Q: The target is protein NATD1 from Pristionchus, possibly just one domain of it, and the binder is an antibody Fv.

Target sequence: MSVAARVEHIRKSMQFVIKLGGSIPDAHLAYKPVAGNEKVLDFYHTFVPKEAGGKGLAKVLVEAGFKYAGDEGLKVRPTCSYIAKFVEKGATPEQIKVVEDSFKPKL

Starting heavy (VH) and light (VL) chains: VH: EVQLQESGPGLVQPSQSLSITCTVSGFSDDIDDDHWVRQSPGKGLEWLGVIDWDGDKYYNAAFISRLSISKDNSKSQVFFKMNSLQTNDTAIYFCVRSNDFWDGMLYWGQGTLVTVSA VL: DVLMTQTPLSLPVSLGDQASISCRSSQTDLYEFLNTFIEWYLQKPGQSPKLLIYKASNRASGVPDRFSGSGSGTDFTLKISRVEAADLGVYYCFQRLIAPLTFGGGTKLEIK

Folding the sequences together gives this model.
Amino acid sequence: MSVAARVEHIRKSMQFVIKLGGSIPDAHLAYKPVAGNEKVLDFYHTFVPKEAGGKGLAKVLVEAGFKYAGDEGLKVRPTCSYIAKFVEKGATPEQIKVVEDSFKPKL
Amino acid sequence: EVQLQESGPGLVQPSQSLSITCTVSGFSDDIDDDHWVRQSPGKGLEWLGVIDWDGDKYYNAAFISRLSISKDNSKSQVFFKMNSLQTNDTAIYFCVRSNDFWDGMLYWGQGTLVTVSA
Amino acid sequence: DVLMTQTPLSLPVSLGDQASISCRSSQTDLYEFLNTFIEWYLQKPGQSPKLLIYKASNRASGVPDRFSGSGSGTDFTLKISRVEAADLGVYYCFQRLIAPLTFGGGTKLEIK
């Protein structure tokens, strides 16, 4: 095995990407800045191709995106349905701190 | 605790279809994924497919032309259908539940033996 | 398909021995992610498989600390530091990275 796969952050297209190789579509997370508030990133879409064994790669992408936002002092608006569910059910307290306040899970 | 129970026909003739119902008891989270796995002496453990909590389906390509997985959350049931059975489809069939956000396949049914005999 | 190859096929031990089971994946461009999706299962006679290890090294709830998993890239190992009678059965490694999800062929842990 000579090629390592990893999460690539492509700033120009505002995506986090995992390449699966061959003719298989990339798995990705897409984000965009919130209009009027450059400190908030709208995580609006995730895609995992049918050739994956489920949505495990979506979780990998989401955690990379949250790490990036946290490291940069940004907040995440989780409008993607998968990411909203992740915030509700799967996110750590540290990851929840990165979520834009109005989108944090309620007690 | 979650418990899974398979209900299937036992004996199937070649070329017939197989239907298995998995009934899930114990309170389920809305983020669980349901897999089907079979076990045979010739091929060991084989993963057949999964239906995710949001209804997306991922199949083993060797079976995709004859396999269908579906579910009815209101009845806590998962359905497995496989067409065109042959004798080498004789196996124990398991339904299996994994927790979403992925701590592995934690809950397995006891399995149901399906024998395909001419 | 990602082929999972286990060695040995049979592992005779005395109670109290250390046991070590190897699992190696075939080539994949996604090998850097593979350990996140490696699991180990124990199947005792007449029972369904039971999860022992997920993410290559994390013990499932209730699994004793004498079980440990390790590995990266394409090579993974399950170790049992002191075998007990309850540990006897067939051990399977499993990858959940890319369809079809695949099990190893199994390693039977048995008394000498």
């Amino acid at each position: 095995m000579s090629v390592a796969a990893r999460v690539e952050h492509i700033r120009k297209s505002m995506q986090f990407v995992i390449k699966l190789g061959g003719s298989i579509p990339d798995a990705h997370l897409a984000y965009k800045p919130v209009a009027g508030n450059e400190k908030v990133l709208d995580f609006y879409h995730t895609f995992v191709p049918k050739e994956a064994g489920g949505k495990g790669l979506a979780k990998v992408l989401v955690e990379a995106g949250f790490k990036y936002a946290g490291d940069e002092g940004l907040k995440v608006r989780p409008t993607c349905s998968y990411i909203a569910k992740f915030v509700e059910k799967g996110a750590t307290p540290e990851q929840i701190k990165v979520v834009e306040d109005s989108f944090k899970p309620k007690l | 605790e979650v418990q899974l129970q398979e209900s299937g026909p036992g004996l199937v003739q070649p070329s017939q279809s197989l239907s298995i119902t998995c009934t899930v008891s114990g309170f389920s989270d809305d983020i669980d994924d349901d897999h089907w796995v079979r076990q045979s002496p010739g091929k060991g453990l084989e993963w057949l497919g999964v239906i995710d909590w949001d209804g997306d389906k991922y199949y083993n390509a060797a079976f995709i032309s004859r396999l269908s997985i579906s579910k009815d959350n209101s009845k806590s049931q998962v359905f497995f259908k496989m067409n065109s059975l042959q004798t080498n489809d004789t196996a124990i069939y398991f339904c299996v539940r994994s927790n979403d956000f992925w701590d592995g396949m934690l809950y397995w049914g006891q399995g149901t033996l399906v024998t395909v005999s001419a | 398909d990602v082929l999972m190859t286990q060695t040995p096929l049979s592992l005779p031990v005395s109670l109290g021995d250390q046991a070590s089971i190897s699992c190696r994946s075939s080539q994949t461009d996604l090998y850097e992610f593979l350990n996140t999706f490696i699991e180990w299962y124990l199947q005792k006679p007449g029972q369904s498989p039971k999860l022992l290890i997920y993410k290559a090294s994390n013990r499932a709830s209730g699994v004793p600390d004498r079980f440990s998993g390790s590995g990266s890239g394409t090579d993974f190992t399950l170790k049992i530091s002191r075998v007990e009678a309850a540990d006897l059965g067939v051990y399977y490694c499993f990858q959940r990275l890319i369809a079809p999800l695949t099990f190893g062929g199994g390693t039977k842990l048995e008394i000498k």

Where is the site?

A: It spans the target's N-terminus, the area around strand residue I18, the V48–K55 loop, and helical stretches at G56–V60 and S81–G90. Numbering runs sequentially along each chain, without an antibody scheme. Every gain, loss or tie described here is a computational estimate, as is every structure.

Q: What happens with light Y31W in CDR-L1 and light L97W in CDR-L3 together?

A: The mutant scores far below the starting design. Light Y31 originally rests on target A4, and light L97 on target L57. The mutant cannot be placed reliably, so its contacts are unknown. The tryptophans may be too bulky, but neither is tested alone.

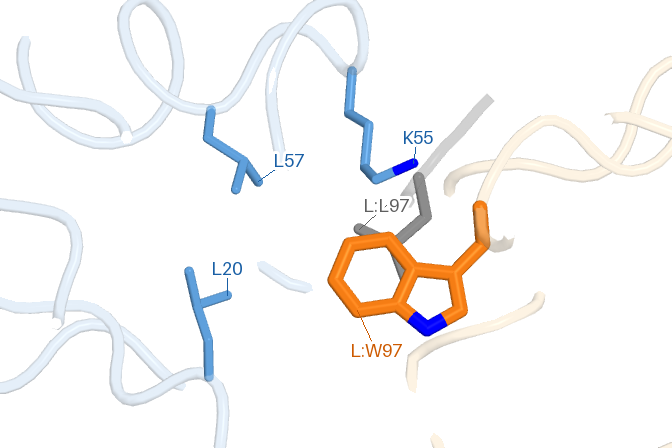
Light L97W near target L20, K55 and L57, with the old side chain in gray, the new in orange and target residues in blue. In every panel, a dashed line is a polar contact in that particular model; the description keeps to bonds found in a majority of the models.

Q: And heavy D29S, in CDR-H1?

A: Predicted affinity is essentially unchanged, so the starting design remains the current lead. Serine gives up the salt bridge to target K89, and light D29, L30 and Y31 lose contacts with target A4 and A5. The bridge seems dispensable, perhaps because heavy D30 also pairs with K89.

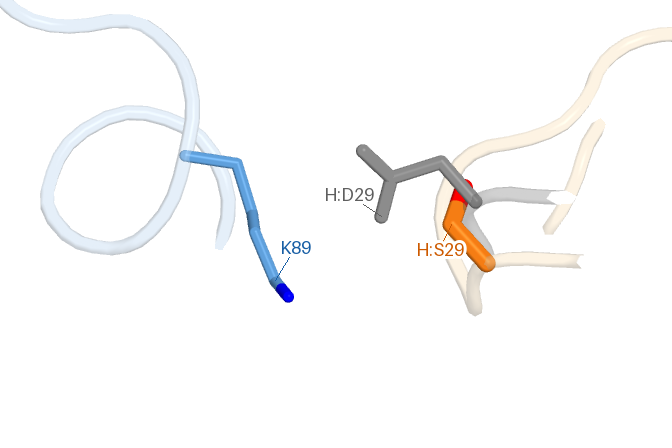
Heavy D29S beside target K89.

Q: How about heavy I31Q in CDR-H1 with light L101T in CDR-L3?

A: Predicted affinity decreases. Glutamine keeps isoleucine's packing on target K85 and K89 and adds a hydrogen bond to K89, while threonine, like leucine, meets target G53. However, light D29, E32 and F33 lose contact with target A5. Both substitutions make a nonpolar side chain polar, which may be costly, but their effects cannot be separated.

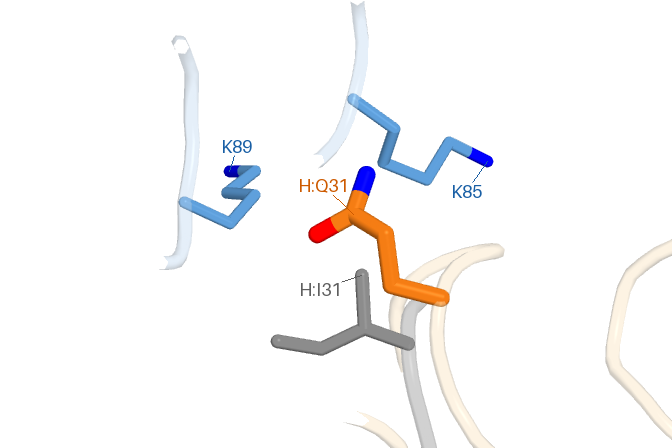
Heavy I31Q with target K85 and K89.

Q: What about light F37V in CDR-L1 with light L101S?

A: This mutant is expected to be a weaker binder. Light F37 covers target G56, L57 and V60, which the shorter valine no longer reaches, and serine only grazes target G53. Light E32 gains a salt bridge to target R6, while CDR-L1 contacts with target A4 and A5 fall away. Uncovering the hydrophobic helix face is a plausible cause, though the substitutions come as a pair.

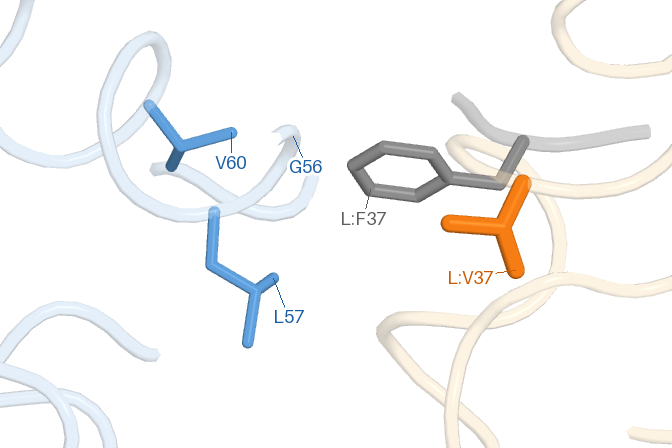
Light F37V facing target G56, L57 and V60.

Q: What does light L30M do in CDR-L1?

A: It scores level with the current lead and is not kept. Leucine touches target A5 and L20, whereas the flexible methionine reaches I18, L20 and L57. Light E32 gains the bridge to target R6, and light L97 a backbone hydrogen bond to target G53. Heavy W102 loses target K59, and light D29 and E32 lose A5, so the changes may simply cancel.

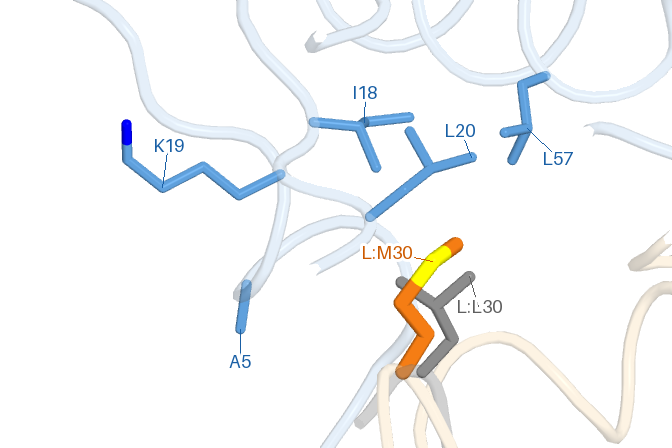
Light L30M among target A5, I18, L20 and L57.

Q: And heavy D29Y with heavy F101L, the latter in CDR-H3?

A: The pair scores below the current lead. Tyrosine drops the bridge to target K89 and finds no lasting partner. The heavy F101 ring lies against target Y82, K85, F86, K89 and G90, whereas leucine just brushes Y82. Since heavy D29S loses the same bridge harmlessly, the missing ring is the likelier cause, although tyrosine could carry its own penalty.

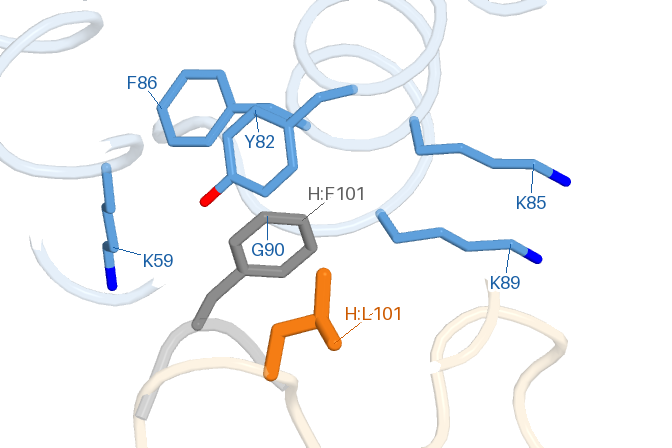
Heavy F101L with target Y82, K85, F86, K89 and G90.

Q: What comes of light T36L, in CDR-L1?

A: Predicted affinity increases, and this mutant becomes the current lead. Threonine has no consistent contact, but leucine reaches target V3 on the N-terminal helix. The added hydrophobic packing probably explains the gain, which comes even as light D29, L30 and E32 lose contact with target A5.

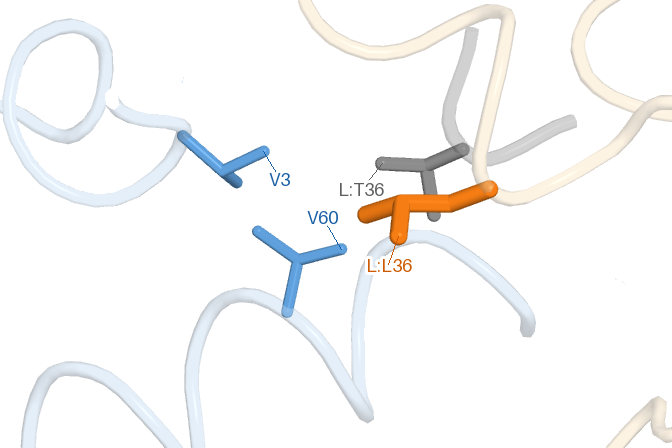
Light T36L near target V3 and V60.

Q: How does light F33L fare in the same loop?

A: It scores above the current lead and replaces it. Phenylalanine at this stage touches target R6, V7 and I18. Leucine keeps R6 and I18 but trades V7 for V3. A smaller, branched side chain may fit better here, joining light L36 around V3.

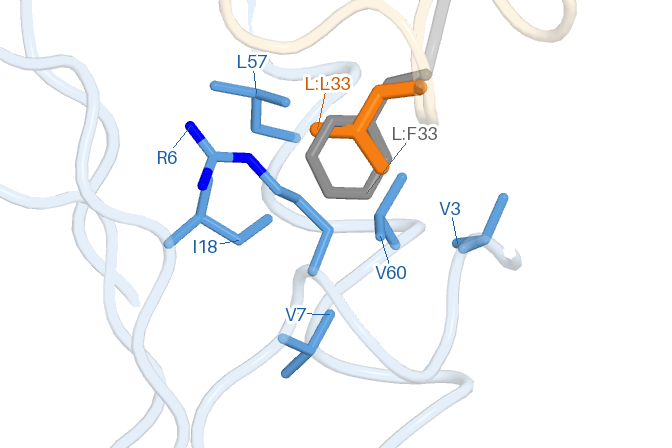
Light F33L among target V3, R6, V7 and I18.

Q: What about heavy I31V?

A: Predicted affinity holds steady, and isoleucine stays. Valine lies against target K85 and K89 just as isoleucine does, so the extra carbon seems to add little.

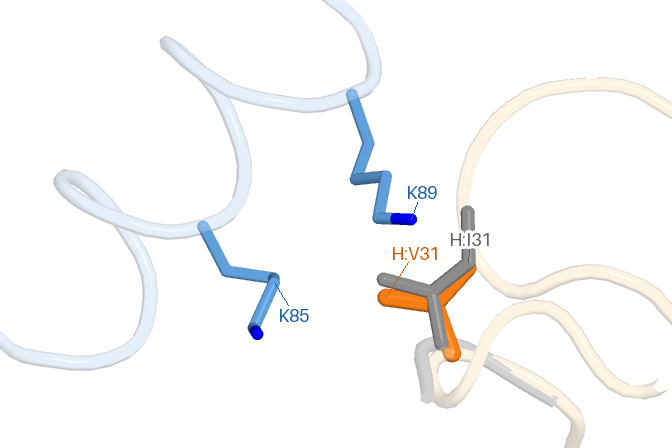
Heavy I31V beside target K85 and K89.

Q: And heavy D100A in CDR-H3 with light I98L in CDR-L3?

A: A stronger binder is expected, and both substitutions carry forward. The aspartate only skims target K55, K59 and Y82, and alanine makes no stable contact. Light 98 stays marginal, shifting from target L20, E51 and A52 to E51, A52 and G53. These contacts do not explain the gain. Removing a partly buried charge without a firm partner might help, but neither substitution is isolated.

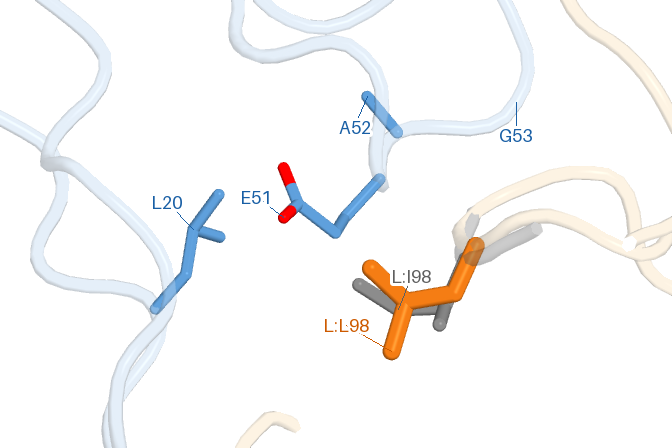
Light I98L near target L20, E51, A52 and G53.

Q: What happens with heavy Y58K in CDR-H2 and light L101Y?

A: The mutant scores below the current lead. Heavy Y58 lies along target K50 and G54, while lysine meets only G53. At light 101, tyrosine touches target G53 as leucine does. Replacing a flat ring with a positive charge near target K50 and K55 could be unfavorable, though the new tyrosine may also contribute.

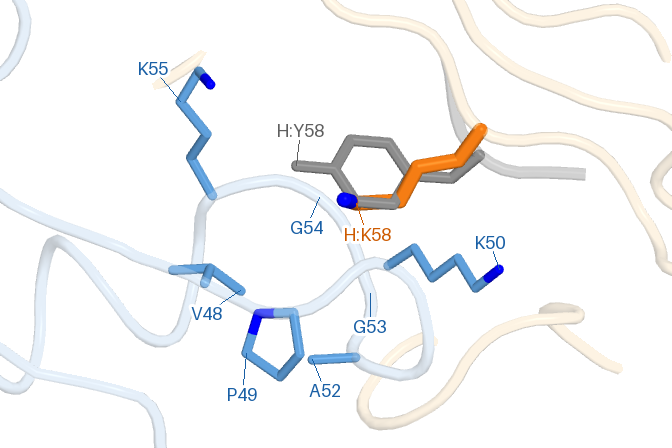
Heavy Y58K along target K50, G53, G54 and K55.

Q: How about light A99N, in CDR-L3?

A: There is no appreciable change in predicted affinity, so alanine remains. Asparagine keeps the backbone hydrogen bond to target E51, packs against that residue and adds a hydrogen bond to the target K50 backbone. The new bond may merely replace one made with water.

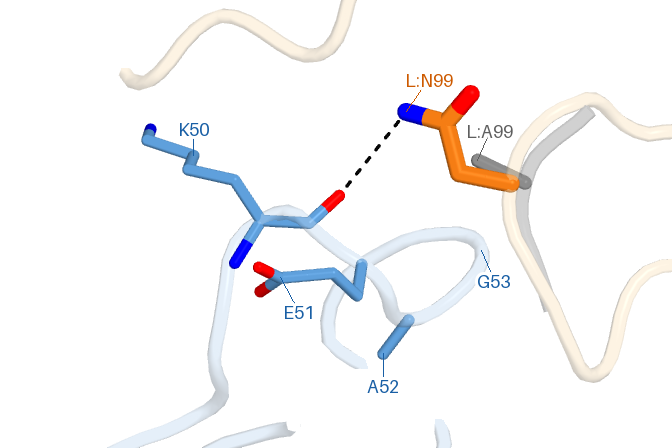
Light A99N beside target K50 and E51.

Q: What about heavy D52E in CDR-H2 with light L101S?

A: Predicted affinity increases, making this the current lead. Aspartate already forms a salt bridge with target K55. The longer glutamate keeps it, packs against G54 and K55, and hydrogen-bonds to the K55 backbone. Heavy Y58 gains a hydrogen bond to the target V48 backbone and packing on A52 and G53, while light S101 retains only a faint touch on G53. Glutamate's reach may drive the gain, or serine may make room for heavy Y58; the pairing leaves this open.

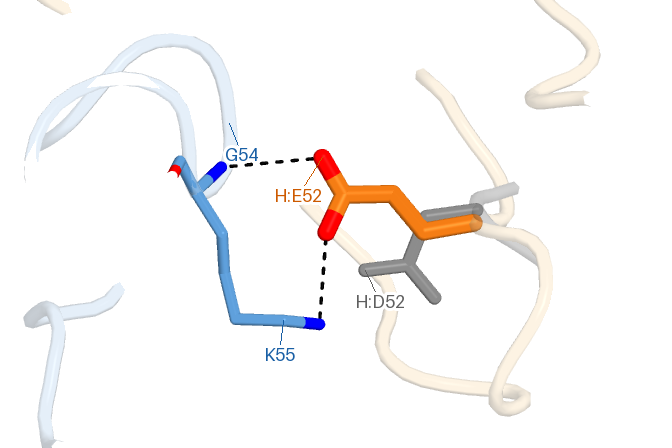
Heavy D52E with target G54 and K55.

Q: And light A99S?

A: It ties with the current lead and is set aside. Serine preserves the backbone bond to target E51 and adds packing there, while heavy Y58 loses target A52. As with asparagine, the side chain seems to matter little, consistent with a contact made through the main chain.

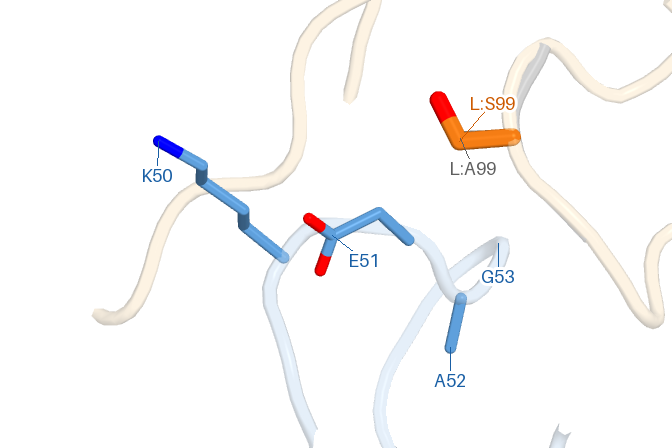
Light A99S near target K50, E51 and A52.

Q: What does light L97D do?

A: Predicted affinity decreases sharply. Leucine packs against target L57, and its backbone bonds to that of target G53. Aspartate instead forms a salt bridge with target R6 and a hydrogen bond to target K55. The binder shifts, with heavy E52 losing target G54 and heavy Y58 losing A52 and K55. A charge in this hydrophobic spot apparently disturbs more than its new bonds repay.

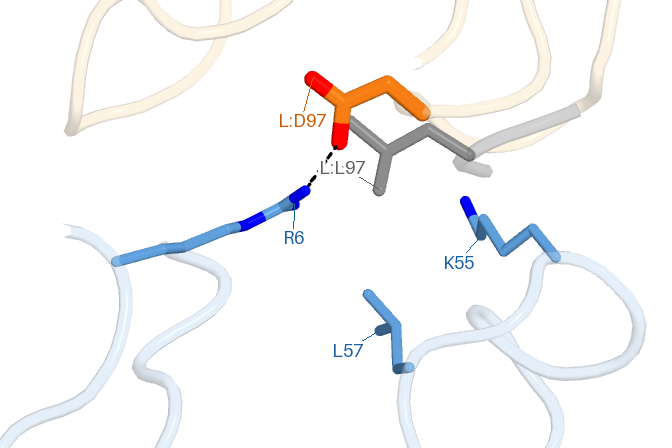
Light L97D with target R6, K55 and L57.

Q: Which design is best overall?

A: The current lead, which carries heavy D52E and D100A with light F33L, T36L, I98L and L101S. It is expected to be a much stronger binder than the starting design, and its interface is modelled with confidence.

Final sequences: VH: EVQLQESGPGLVQPSQSLSITCTVSGFSDDIDDDHWVRQSPGKGLEWLGVIEWDGDKYYNAAFISRLSISKDNSKSQVFFKMNSLQTNDTAIYFCVRSNAFWDGMLYWGQGTLVTVSA VL: DVLMTQTPLSLPVSLGDQASISCRSSQTDLYELLNLFIEWYLQKPGQSPKLLIYKASNRASGVPDRFSGSGSGTDFTLKISRVEAADLGVYYCFQRLLAPSTFGGGTKLEIK

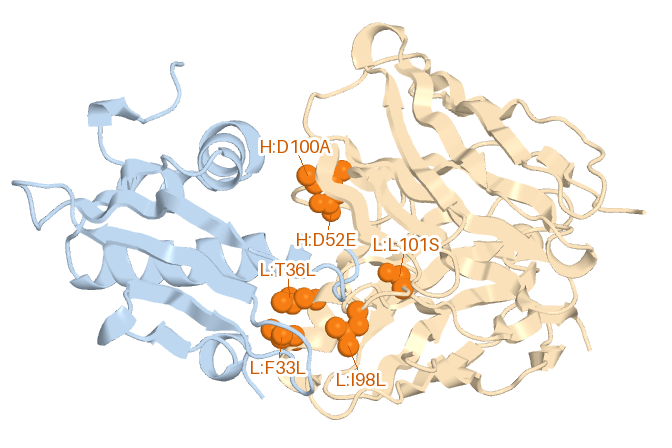
The final complex, with the target in pale blue, the binder in pale orange and side chains that differ from the start as orange spheres.

Q: What does this target want from a binder?

A: The predictions favor hydrophobic cover from the light chain: leucines at light 33 and 36 around target V3, and light L97 and F37 on target L57. From the heavy chain, they favor aromatic F101 and W53 against the helix bearing target Y82 and K85, and Y58 along the V48–K55 loop. Acidic side chains surround the target's lysines, with heavy E52, D54 and D56 at K55, and heavy D30 at K85 and K89. Support is firmest for light 33, 36 and 97, where single substitutions change the outcome; the rest relies on paired substitutions or modelled contacts.

Heavy 29 tolerates serine, heavy 31 valine, light 30 methionine, and light 99 serine or asparagine. The predictions argue against a charge at light 97 and, less directly, against tryptophans at light 31 and 97 together or giving up the rings at light 37, heavy 58 and heavy 101. They do not favor adding a hydrogen bond or salt bridge at the expense of hydrophobic packing.